Client: My target is a HIT domain-containing protein from Candidatus Levybacteria: MRCDICLSNSGKKRISPGKQIYNGKFWLIEHAYPSKIKGWLVIVLKKHKNVLHDLTPEEFKELSMLQHKTSILLKNEFDCKKEYIACFSEKKHYQHIHFHIIPVAKNLSDNNLGPNLFFLGGKLLPQKEIINICSRLNKNIRT

The starting binder is a nanobody, numbered sequentially: QVQLVESGGGLVQPGRSLRLSCAASGYTFLYSVVAWYRQAPGKQRELVASIALDVITRYADSVKGRFTISRDNGKNTVYLQMNSLKPEDTAVYYCNVQDLDYWGQGTQVTVSS

Folding the sequences together gives this model.
Amino acid sequence: MRCDICLSNSGKKRISPGKQIYNGKFWLIEHAYPSKIKGWLVIVLKKHKNVLHDLTPEEFKELSMLQHKTSILLKNEFDCKKEYIACFSEKKHYQHIHFHIIPVAKNLSDNNLGPNLFFLGGKLLPQKEIINICSRLNKNIRT
Amino acid sequence: QVQLVESGGGLVQPGRSLRLSCAASGYTFLYSVVAWYRQAPGKQRELVASIALDVITRYADSVKGRFTISRDNGKNTVYLQMNSLKPEDTAVYYCNVQDLDYWGQGTQVTVSS
């Protein structure tokens, strides 16, 4: 079965218009595309695995460190009030394990908290803006 | 290059069921919200149900408990199961990909004796 995450990871068919934010031992960090939310990041497993119970302890150790680093990064860059983390890998061609980490804006109304965040209306971010965000986050995640 | 095709509409008696399908092709991204809207004659188009990340669902109050939005992972298809249909459910039903603002052509549902 074709895996579009593998094609993106290899560079054959990139999903994000911006550069990779982080290239670790087991995980990559990308900005979601398309996205309505600045700083919606995806922590993507390098190897093709579709289920969490197939991950190694070392893959989970790096994931935990990256979730912590990106939580701090998102707070510093976007001044969010908190971050949501989710792993849903069900769409055809995208079942390859990836974790969302999503900044929740301080001014977001209570009616849009939790799962309602995914149903927010509004315009998609322009590609140029995502490219700029990726470059900035790439520089800042290393400090 | 996303194409959306609605099907499954028809004329049915009150209390019966219909299943609408939204077949999608040309998917190019991960995080779309797919929604069903309906528009009755002389009324504004209204949201009926939506699905995010293929698993998180929302419903209009008027259809909660009667309608179910779902996705078939093997067929790239989003469904709207409509049970206990009422005359008030009569409308053209539209499938929409919110993130890309793509709309289907619509399928007519008529609930009448």

How does it sit?

Consultant: The structures here are computed, as are the binding outcomes drawn from them; nothing is measured. CDR2 lies over the target's F88 and helical F118 and F119. In CDR1, Y31 touches the target's A32, W40, V42 and H100. CDR3's D99 forms a salt bridge with target K36, and the framework reaches target E90 and K91. This design is our reference until a step improves on it.

Client: In what direction, if any, would L53->N/D99->Y move binding?

Consultant: Downward, by prediction, with no reliable pose to inspect. Binder L53 lies against target F88 and F118, where asparagine is a polar substitute, and tyrosine cannot keep the salt bridge to target K36. Either could be responsible.

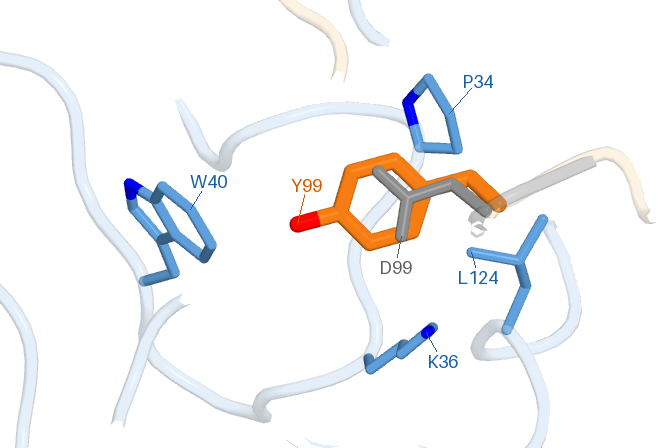
D99->Y laid onto the reference pose near target K36 and L124, with the old side chain gray, the new orange and target residues blue. Here and below, any dashes link polar atoms that lie close in one sampled model; the text follows the consensus of the predictions, so the two can differ.

Client: Would you expect Y31->L/Q98->I/D99->V to help engagement?

Consultant: No, it should hinder it, and the placement becomes uncertain. Leucine shrinks the binder's side chain beside target W40 and H100, isoleucine replaces a glutamine that only grazes the target, and valine removes the charge facing target K36. Their effects cannot be separated.

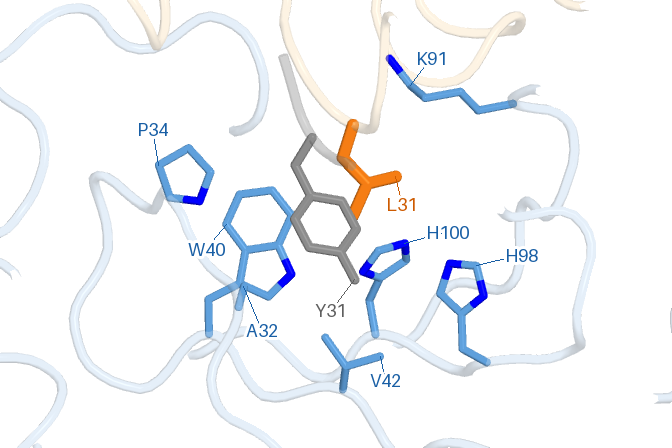
Y31->L laid onto the reference pose near target A32, W40, V42 and H100.

Client: What consequence does L53->P/V55->F/L100->P have?

Consultant: Predicted binding becomes weaker, without a dependable pose. Binder L53 and V55 both rest on target F88, while binder L100 brushes target L124. The prolines may distort CDR2 and CDR3, or phenylalanine may crowd F88.

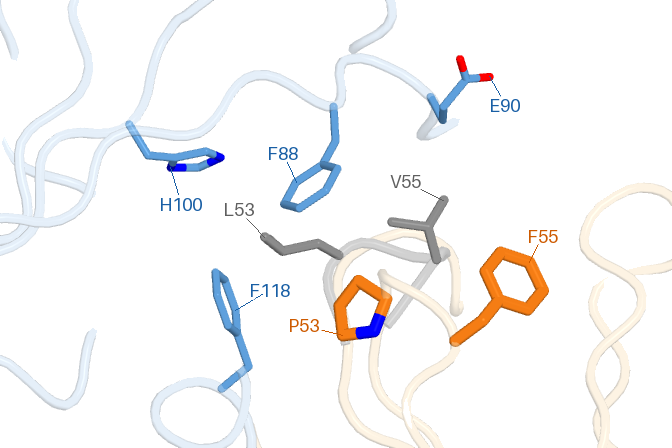
L53->P/V55->F beside target F88 and F118.

Client: Is Y31->E/S50->F/R58->Y tolerated without loss of affinity?

Consultant: No, modelled affinity drops and the pose is unresolved. Glutamate brings charge to the largely nonpolar patch around target W40. Binder S50 and R58 already touch target F119, so rings at both positions may not fit.

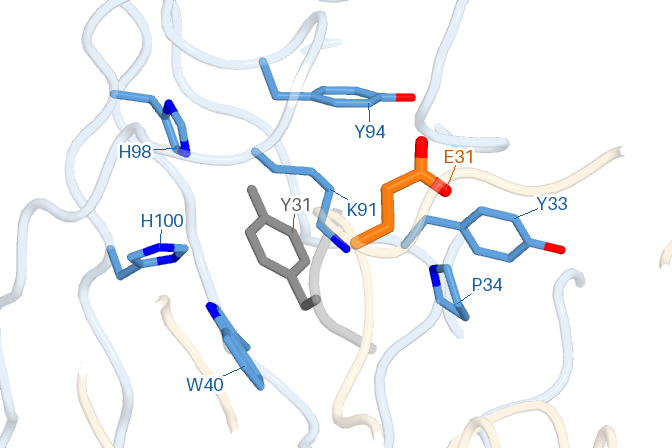
Y31->E laid onto the reference pose near target W40 and H100.

Client: Suppose I say S32->L/L53->F would impair recognition. True?

Consultant: Not true; recognition is predicted to improve, and this becomes the reference. Binder S32 only grazes target K91, whereas leucine reaches target P34 and L124. F53 keeps the leucine's contacts with target F88 and F118 and adds W40 and H100, suggesting an aromatic pocket with room for a ring. Binder Y27 also gains target P34, and R58 hydrogen-bonds to target N116, though D54 eases off K91. The swaps share the credit.

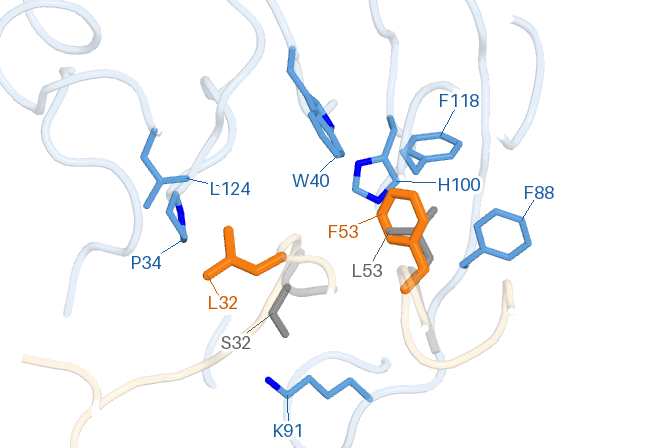
S32->L/L53->F among target P34, W40, F88, H100, F118 and L124.

Client: True or false: F29->I/L32->F/T57->G would boost affinity.

Consultant: False; computed affinity falls sharply, and no trustworthy pose emerges. Binder F29 and T57 contribute little direct contact, but changing them could unsettle the loops. Phenylalanine may also be too bulky where L32 meets target P34 and L124.

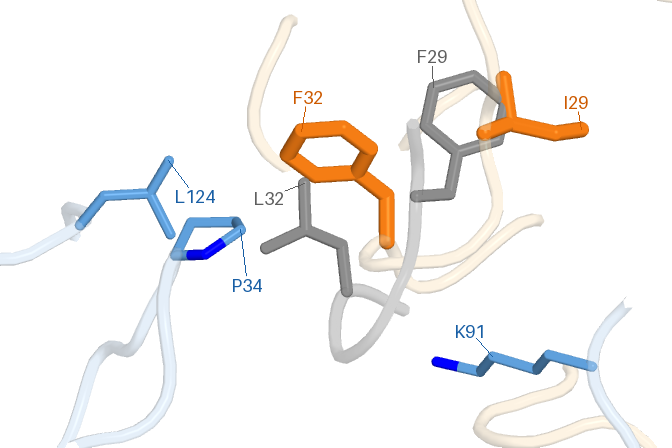
F29->I/L32->F near target P34, K91 and L124.

Client: Which way would S50->T/D54->N move binding?

Consultant: Steeply downward in the prediction, with the placement in doubt. Binder S50 touches target F119, where an extra methyl might crowd, and D54 loses its charge near target K91, which it only skims. These contacts do not really explain so large a drop.

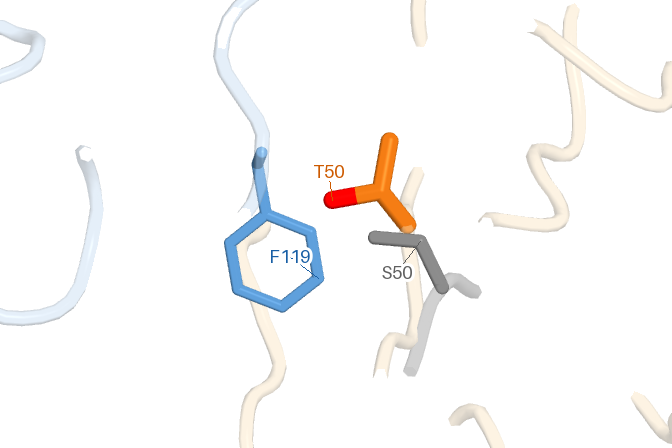
S50->T beside target F119.

Client: Should T28->S/F29->L/D99->E help engagement?

Consultant: No, predicted engagement is about the same, so the reference stays. Glutamate preserves the salt bridge to target K36 and adds packing there and on L124. Serine gives up binder T28's contact with target Y94, and position 29 still makes no steady contact. Small gains and losses in CDR2 accompany these.

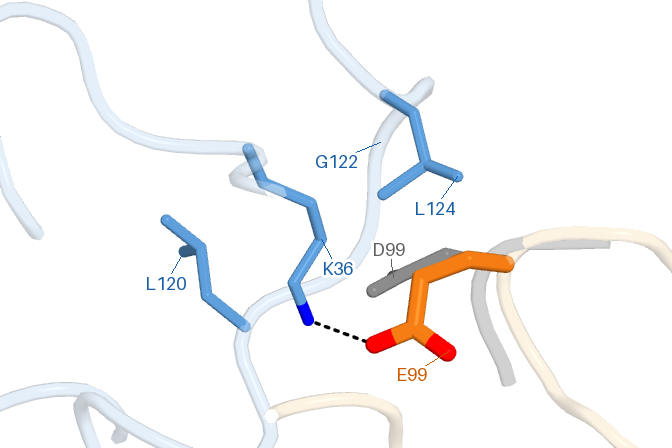
D99->E near target K36 and L124.

Client: What does A52->D/R58->N/D99->S do to binding?

Consultant: It is expected to become much weaker, with no settled pose. Aspartate puts a charge against target F119, asparagine shortens the side chain reaching target N116, and serine cannot form the K36 salt bridge. Each is a plausible cost.

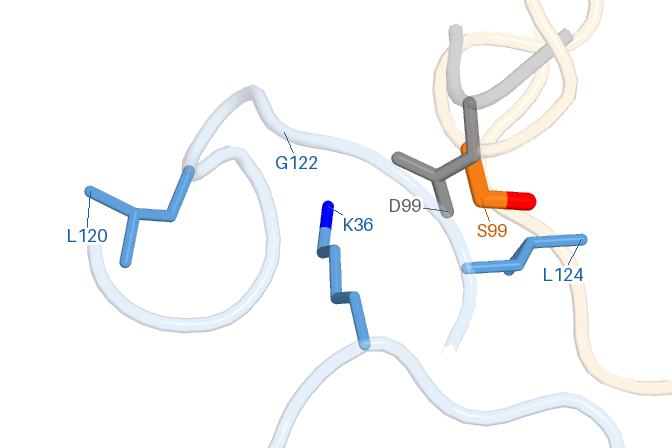
D99->S laid onto the reference pose near target K36 and L124.

Client: Is F29->I/I56->Q tolerated?

Consultant: No, predicted affinity suffers heavily and the pose is unreliable. Binder I56 covers target F118 and F119, which probably suit polar glutamine poorly. But F29->I also appears in an earlier large drop, so it may matter despite lacking steady target contact.

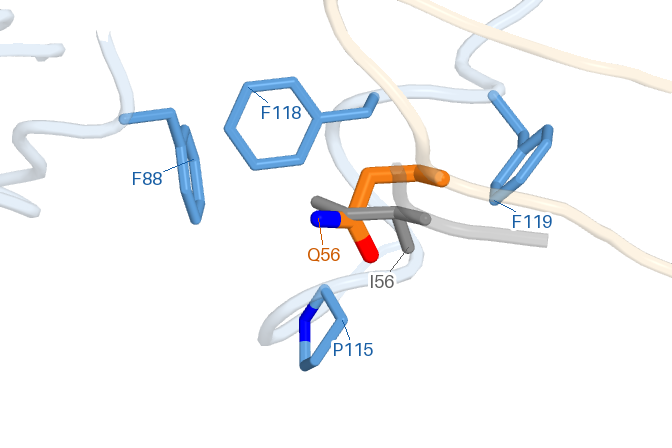
I56->Q near target P115, F118 and F119.

Client: Would it be true that Y31->L/R58->K/D99->E impairs recognition?

Consultant: Not true; modelled recognition improves, and all these swaps enter the reference. L31 keeps target W40 but releases A32 and H100. K58 stays on target F119 without arginine's hydrogen bond to N116. E99 holds the K36 salt bridge and packs against target K36 and L124. Binder Q98 now hydrogen-bonds to the backbone of target F119 and L120, which may offset the losses. Notice that Y31->L appears in both a gain and a loss: a combined result does not judge each swap.

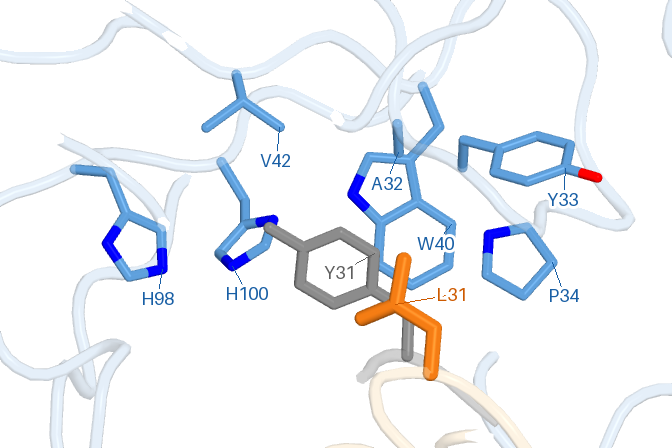
Y31->L near target A32, W40 and H100.

Client: True or false: I51->R/I56->F would raise affinity.

Consultant: True, predicted affinity rises substantially, making this the reference. F56 retains target F118 and F119 and adds P115, plausibly because a ring covers more of that helix. Binder position 51 only brushes F119 with either residue, so contacts reveal no direct role for arginine. Elsewhere, binder F53 reaches target I102, and the framework's D72 and N73 gain backbone hydrogen bonds with target K91.

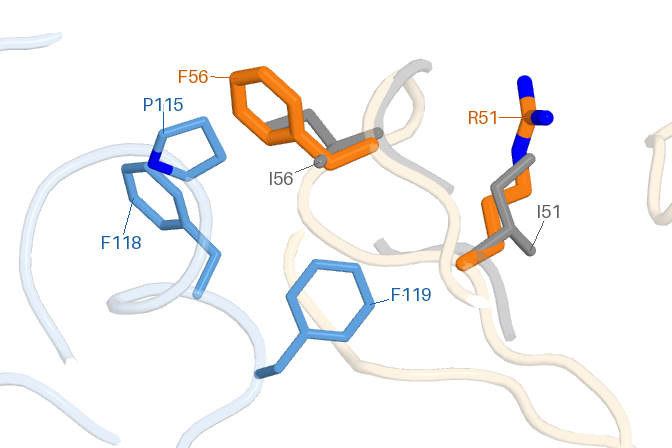
I51->R/I56->F beside target P115, F118 and F119.

Client: In what direction would T28->S/R51->I/L100->I move binding?

Consultant: Downward, as computed, so the reference stands. Binder positions 28 and 51 remain marginal contacts, and 100 still rests on target L124. The losses lie elsewhere: binder F53 leaves target I102, while R71 and D72 lose contacts with K91. Reverting position 51 may shift the fit indirectly, but that swap is not isolated.

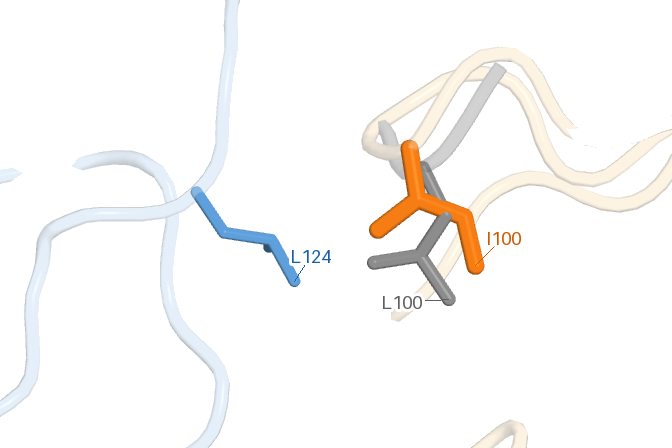
L100->I beside target L124.

Client: Would you expect T28->S/L30->E to help?

Consultant: No, engagement seems essentially unaffected in the model, and neither swap is kept. Glutamate preserves binder L30's packing on target K91 and adds a salt bridge, while S28 only skims target P34. Binder Y27 gains target L124, but N73 loses its hydrogen bond to K91. A salt bridge on a flexible lysine need not bring a net gain.

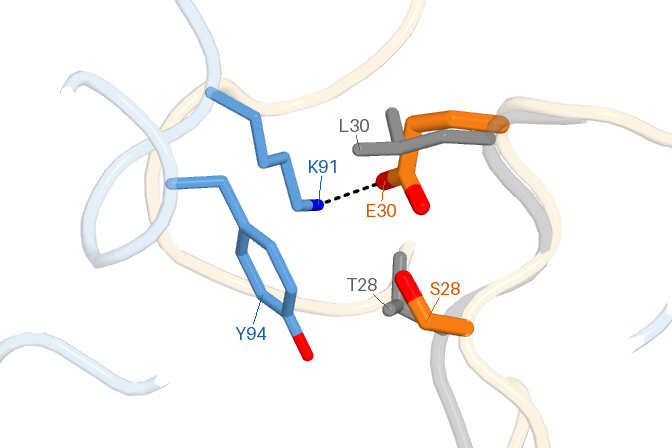
T28->S/L30->E near target K91 and Y94.

Client: What consequence does F29->L/R51->I/D54->A have?

Consultant: Predicted binding becomes weaker. Binder A54 gains contact with target F88, L29 grazes K91, and I51 still only brushes F119. However, binder L30 and R71 come off target K91, and L32 leaves L124. Both reversions of R51 accompany a decline and the loss of R71's contact, hinting that it supports the pose.

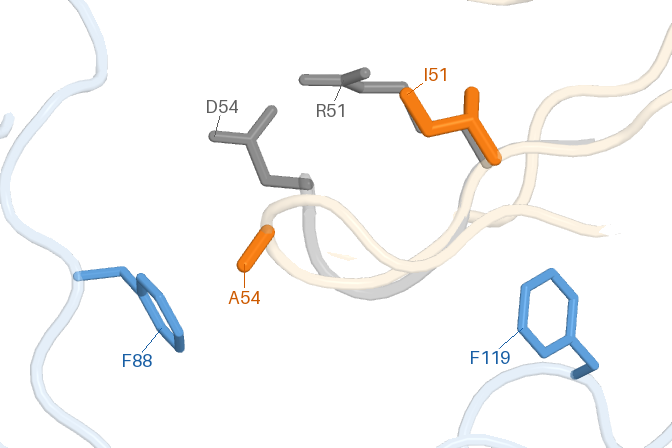
R51->I/D54->A near target F88 and F119.

Client: Which design comes out best overall?

Consultant: The one combining S32->L/L53->F, Y31->L/R58->K/D99->E and I51->R/I56->F. It is predicted to bind far better than the start, with a confidently modelled interface in which K58 also hydrogen-bonds to target N116. Its sequence is: QVQLVESGGGLVQPGRSLRLSCAASGYTFLLLVVAWYRQAPGKQRELVASRAFDVFTKYADSVKGRFTISRDNGKNTVYLQMNSLKPEDTAVYYCNVQELDYWGQGTQVTVSS

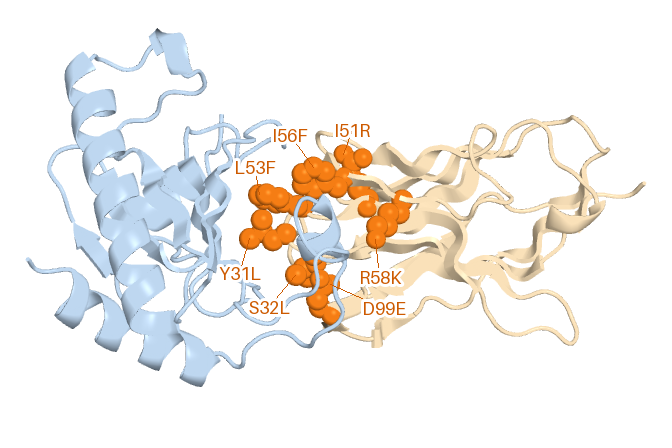
The whole final complex, with the target pale blue, the binder pale orange and side chains that differ from the start as orange spheres.

Client: So what does this target want from a binder?

Consultant: The predictions favor an aromatic core in CDR2: phenylalanine at binder position 53 among target W40, F88, H100, I102 and F118, and another at 56 over P115, F118 and F119. Beside them, they favor small residues at 50 and 52, a long basic side chain at 58 and, tentatively, arginine at 51.

In CDR1, leucines at 31 and 32 suit target W40, P34 and L124. In CDR3, an acid at 99 pairs with target K36, and Q98 bonds to the target's backbone. The framework around 71 to 75 holds the loop bearing target K91.

The predictions argue against losing the acid at 99, putting polar or charged groups at 31, 52, 53 or 56, enlarging 50, placing a ring at 32 or isoleucine at 29, and adding prolines at 53 or 100. Because every step combines swaps, those warnings are inferences about individual positions.